Nanobody variants against D-aminoacyl-tRNA deacylase

The target is D-aminoacyl-tRNA deacylase from Persephonella marina: MIAVIQRVNRSYVEVDGKVVGEIGKGLNILLGVVKGDTEEDIDKLIKKIPFLRIFEDENGKMNLSVIDIKGEALVISQFTLAGSVKKGRRPSFDNAEEPERAKELYQRFVERLSEYIPVKTGVFAAHMKVFIENDGPVTFIIDSKAL

The starting nanobody, numbered sequentially along its chain, is: QVQLVESGGGLVQAGGSLRLSCAASGRTRRLQEVGWFRQAPGKEREIVGAIRLSDGSTYYADSVRGRVTISRDYAQNTVYLQMNSLKPEDTAVYYCAATFADNNIRHLEEGQFFYWGQGTQVTVSS

All structures are computed, and every effect reflects a model's assessment of the interface rather than a measurement.

Variant 1. The binder's Asn103, in CDR3, hydrogen-bonds to the backbone and side chain of target Thr121. Does Asn103Ser make a better binder? Prediction: no, a poorer one. Serine only grazes target Val20. It is probably too short to reach Thr121, and new contacts elsewhere do not compensate.

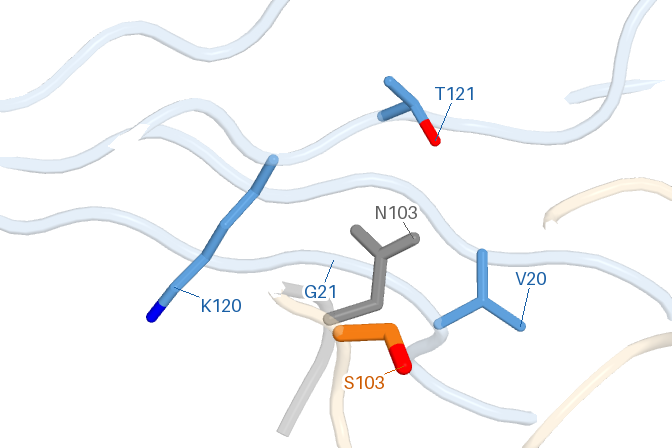
Asn103Ser near target Val20, Lys120 and Thr121, with the old side chain gray, the new one orange and target residues blue. The close-ups each come from a single predicted structure, whose polar contacts are dashed; some don't hold up in repeat predictions, and the text doesn't count them.

Variant 2. Gln112, in the binder's CDR3, hydrogen-bonds to the backbone of target Val20 and Thr121 and rests against Val20 and Val123. Does Gln112Tyr push affinity up or down? Prediction: neither, it seems. Tyrosine loses those bonds and only brushes target residues 121 to 123. Binder Asn103 gains a bond to the Val20 backbone, which may offset the loss.

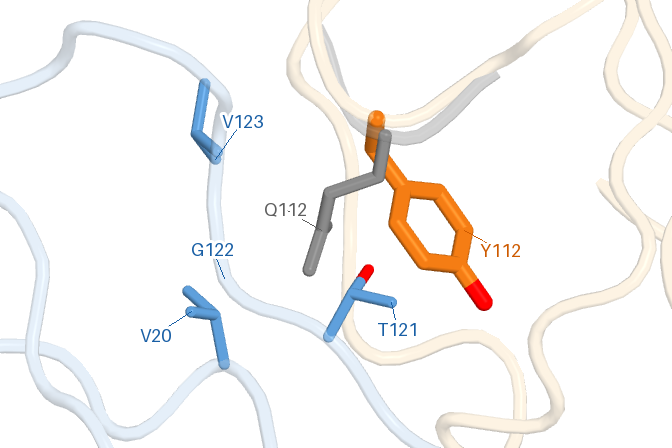
Gln112Tyr with target Val20, Thr121, Gly122 and Val123.

Variant 3. The binder's Arg27, in CDR1, forms a salt bridge with Glu111 on a target helix but lies near the positive Arg108. After Arg27Gln, does the binder hold on more or less avidly? Prediction: binding looks unchanged. Glutamine hardly reaches Glu111. Attraction and repulsion disappear together and may roughly cancel.

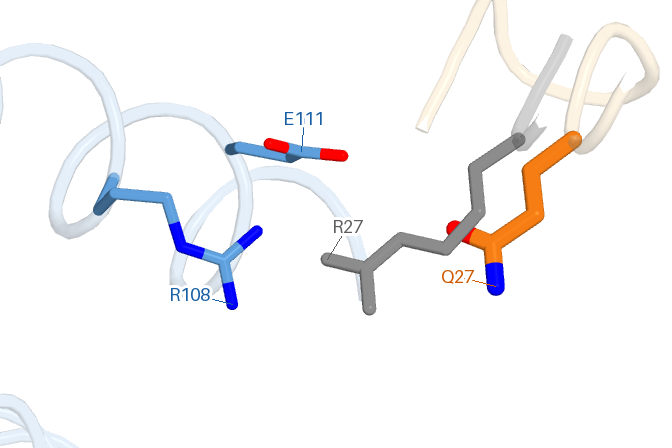
Arg27Gln with target Arg108 and Glu111.

Variant 4. Phe100, in the binder's CDR3, lies against target Glu111. Is binding impaired by Phe100Tyr? Prediction: no, it is preserved. Tyrosine keeps the contact and adds a hydrogen bond to Glu111, perhaps worth little because water bonds to that carboxylate just as well.

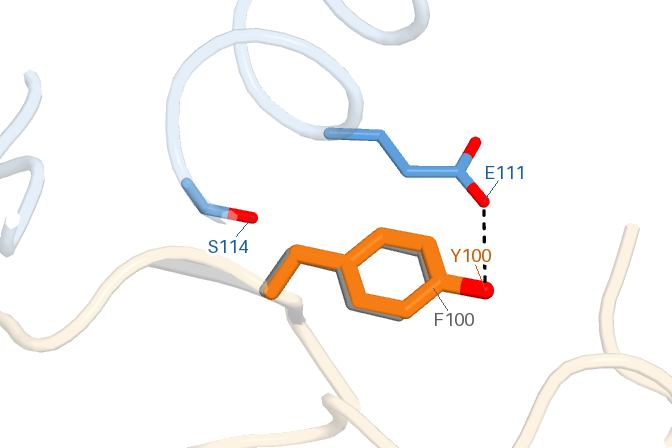
Phe100Tyr with target Glu111 and Ser114.

Variant 5. Phe100Asn exchanges the same ring, resting on target Glu111, for a small amide. Is this a better binder than the working design? Prediction: no, they are on par. Asparagine still sits against Glu111, so the ring appears dispensable.

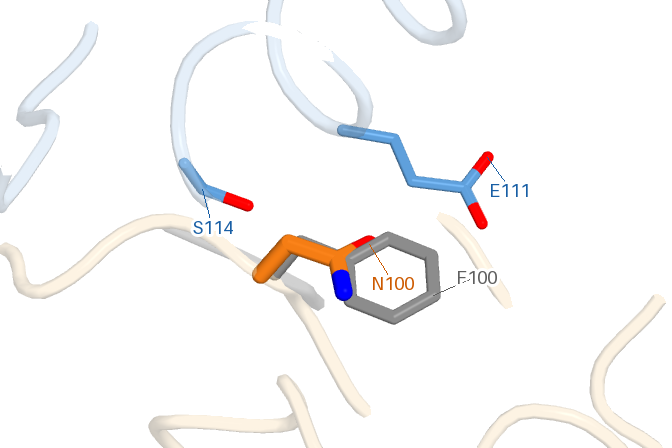
Phe100Asn with target Glu111 and Ser114.

Variant 6. The binder's Ala101, in CDR3, sets its methyl group against Thr121 on a target strand. Which way does Ala101Arg move affinity? Prediction: sharply down. The binder no longer takes up a reliable position, so no new contacts can be described. A long, charged side chain probably finds no room here.

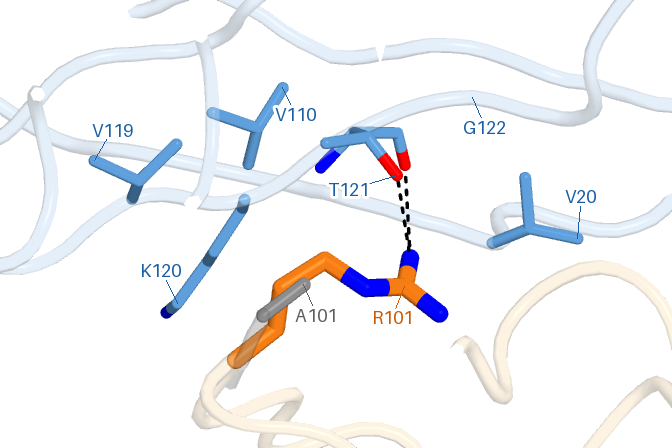
Ala101Arg with target Val110, Val119, Lys120 and Thr121.

Variant 7. Phe100Asp puts an acid where the binder's ring meets target Glu111. Is binding more or less avid? Prediction: less avid, it seems. Aspartate still touches Glu111, bringing like charges together, and the Arg27 salt bridge is lost. Since the similarly sized asparagine is tolerated, charge is the likely cause.

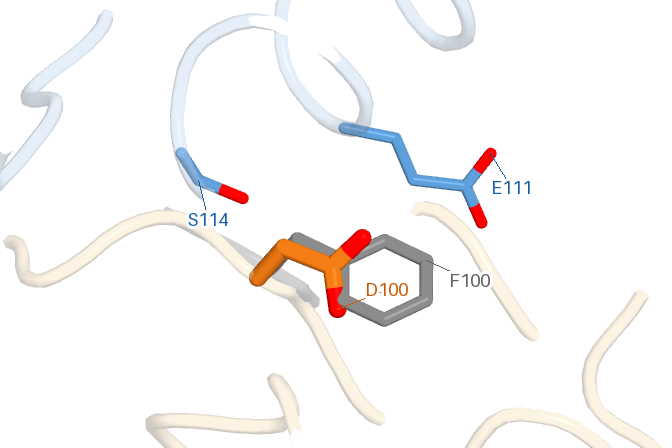
Phe100Asp with target Glu111 and Ser114.

Variant 8. The binder's Phe114, in CDR3, leans on Gln107 and Val110 of the target helix. Does Phe114Glu impair binding? Prediction: no, it holds steady. Glutamate keeps only the Gln107 contact. Binder Arg27 loses its salt bridge while binder Asp102 gains one with target Lys120, so losses and gains may balance.

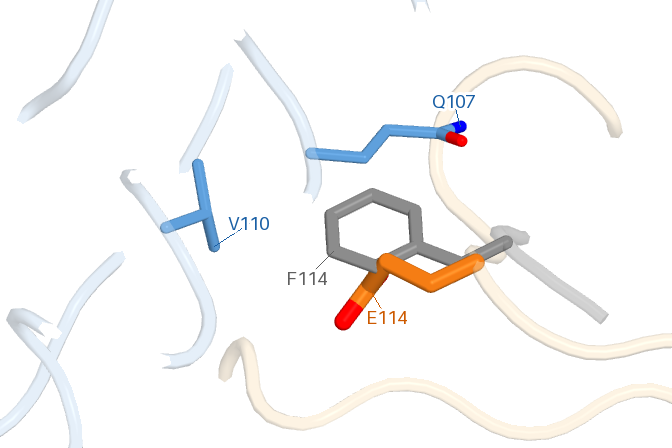
Phe114Glu with target Gln107 and Val110.

Variant 9. Arg30, in the binder's CDR1, rests against target Glu115. Is the Arg30Asn version the better binder? Prediction: yes, it is. Asparagine hydrogen-bonds to the backbone and side chain of target Ser114. A short amide seems to suit this stretch of helix better than a long, mobile arginine. The replacement joins the working design.

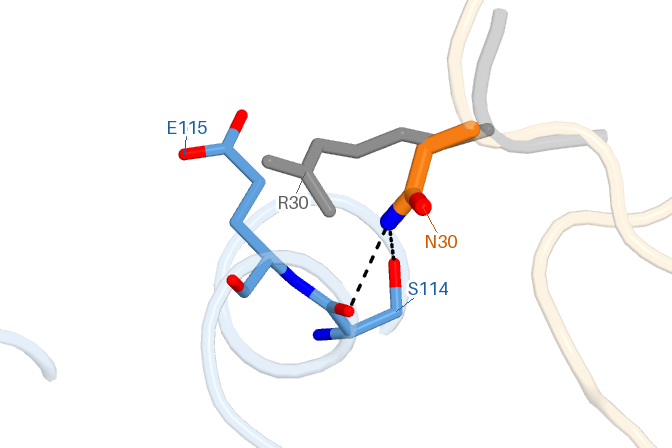
Arg30Asn with target Ser114 and Glu115.

Variant 10. The binder's Glu33, in CDR1, has no lasting contact with the target. Does Glu33Ile raise or lower affinity? Prediction: it raises it. Isoleucine makes no lasting contact either, but binder Asn103 gains a hydrogen bond to the backbone of target Val20. The effect may be indirect, through the positioning of CDR3; the contacts do not show how. The working design now carries Arg30Asn and Glu33Ile.

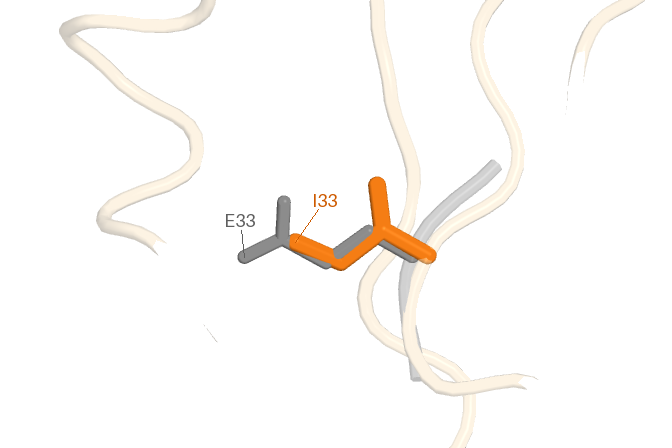
Glu33Ile, with no target residue close enough to be drawn.

Variant 11. Gly111, in the binder's CDR3, just brushes Val123 in a target loop. After Gly111Trp, is the target bound more or less avidly? Prediction: far less avidly. Tryptophan lies against target Val20, Gly122 and Val123, but binder Ala101 loses its contact with Thr121, Asn103 its bond to that side chain, and Glu109 its contact with Val20. The rigid ring probably displaces its neighbours.

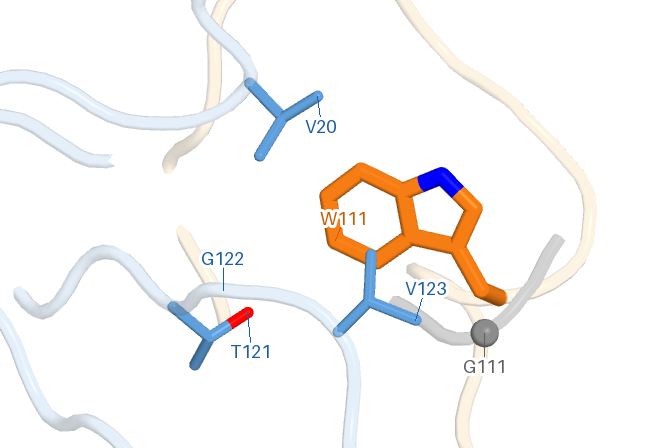
Gly111Trp with target Val20, Thr121, Gly122 and Val123.

Variant 12. The binder's Asp102, in CDR3, makes a backbone-to-backbone hydrogen bond with target Val119. Is binding impaired by Asp102Phe? Prediction: yes, it is. The bond survives and the ring settles on target Pro118 and Lys120, but Ala101 slips off Thr121 and Asn103 loses its bond to that side chain. Accommodating the ring seems to shift the loop.

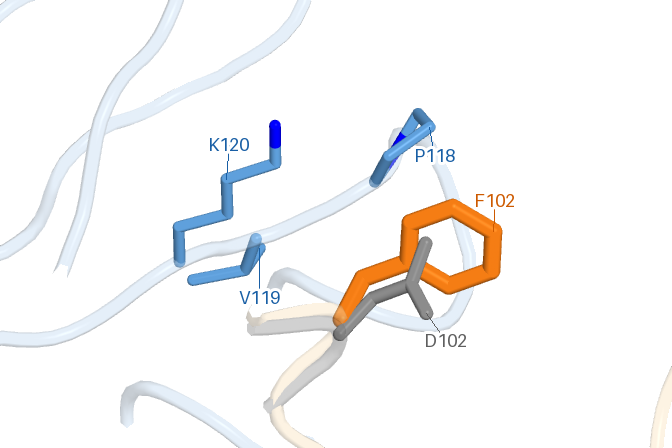
Asp102Phe with target Pro118, Val119 and Lys120.

Variant 13. Phe114Arg places a positive charge where the binder's ring touches target Gln107 and Val110. Does it outdo the working design? Prediction: no, it is a poorer binder. Arginine keeps the Gln107 contact but comes close to target Arg108. Glutamate also gave up Val110, without cost in the earlier design, so repulsion is the likelier explanation.

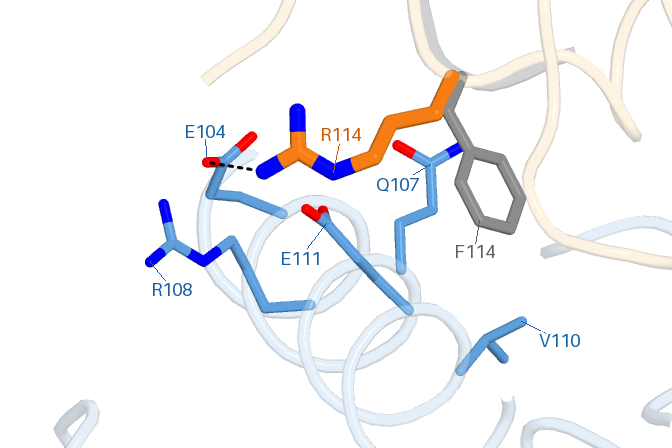
Phe114Arg with target Gln107, Arg108 and Val110.

Variant 14. In the current working design, binder Gln112 still bonds to the backbone of target Val20 and Thr121 and touches Val123. Does Gln112Tyr now send affinity up or down? Prediction: down. Tyrosine rests on Val20 and Val123 without those bonds, and Asn103 loses its bond to the Thr121 side chain. Asn103 already bonds to Val20 here, so the compensation proposed for variant 2 may no longer be available.

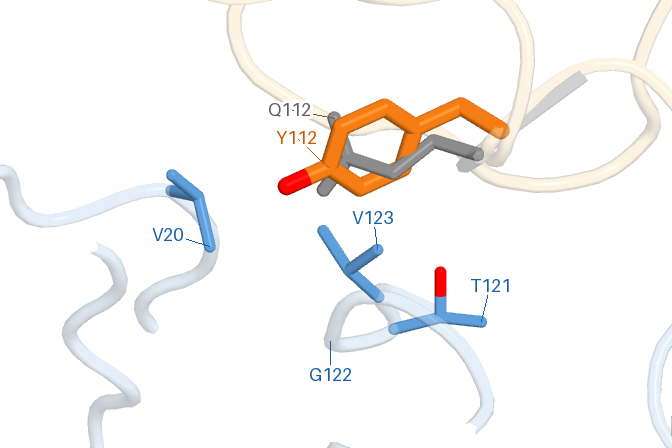
Gln112Tyr with target Val20, Thr121, Gly122 and Val123.

Variant 15. Gly111Ile puts a branched hydrocarbon where the binder's glycine skims target Val123. Does binding become more or less avid? Prediction: less avid, it seems. Isoleucine contacts target Lys103 and Val123, but the binder again loses the Ala101 contact and the Asn103 bond to the Thr121 side chain. Bulk near the backbone may distort CDR3.

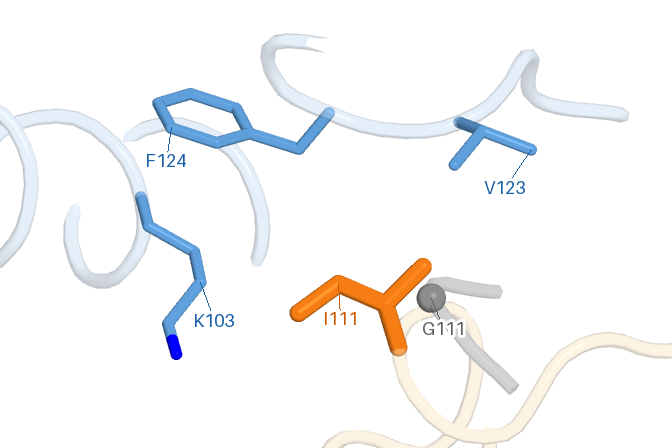
Gly111Ile with target Lys103, Val123 and Phe124.

Variant 16. Gly111Arg adds a long, charged side chain at that same light contact with target Val123. Does binding suffer? Prediction: no, it is preserved. Arginine lies against Val123, and although binder Glu109 leaves Val20, the Thr121 contacts remain. Unlike tryptophan or isoleucine, this flexible chain can probably bend out of the way. The working design keeps glycine.

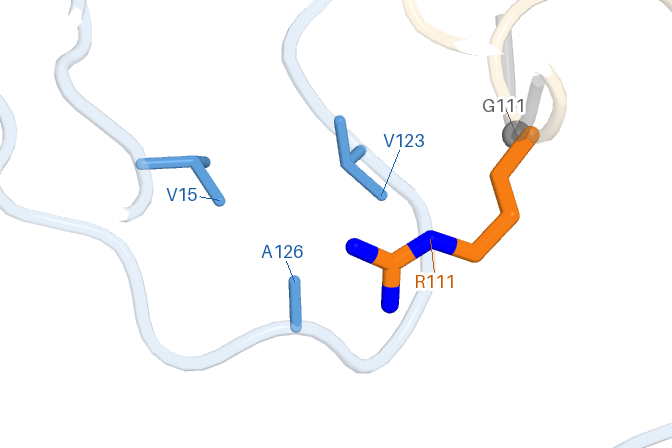
Gly111Arg with target Val15, Val123 and Ala126.

The best design carries Arg30Asn and Glu33Ile, and is predicted to bind far better than the start, with a confidently modelled interface: QVQLVESGGGLVQAGGSLRLSCAASGRTRNLQIVGWFRQAPGKEREIVGAIRLSDGSTYYADSVRGRVTISRDYAQNTVYLQMNSLKPEDTAVYYCAATFADNNIRHLEEGQFFYWGQGTQVTVSS

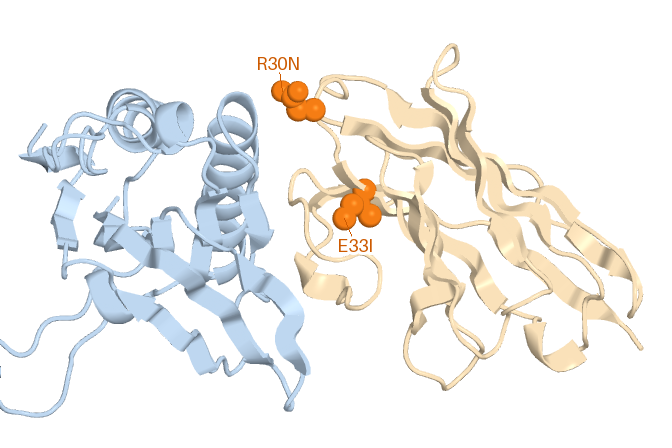
The final complex, with the target pale blue, the binder pale orange and the side chains that differ from the start as orange spheres.

What does this target want from a binder? The predictions favor a CDR3 that hydrogen-bonds to the target's Val119 to Thr121 strand and neighbouring Val20. That means a small residue at binder position 101, aspartate rather than a ring at 102, whose backbone pairs with Val119, and amides at 103 and 112. Every variant recorded as losing the bond between Asn103 and the Thr121 side chain is predicted to bind worse. Binder Glu109 adds contact with Val20 and Val123, and position 111 does best with glycine or flexible arginine, rather than a rigid or branched side chain.

Along the target helix, the predictions are more permissive about shape but disfavor an acid at binder position 100, beside Glu111, and arginine at 114, beside Arg108. In CDR1 they accept arginine or glutamine at 27 and favor asparagine at 30 and isoleucine at 33, although neither of the last two is among the final model's steady contacts. Above all, they argue against adding bulk that wins new contacts at the expense of the hydrogen bonds to Thr121.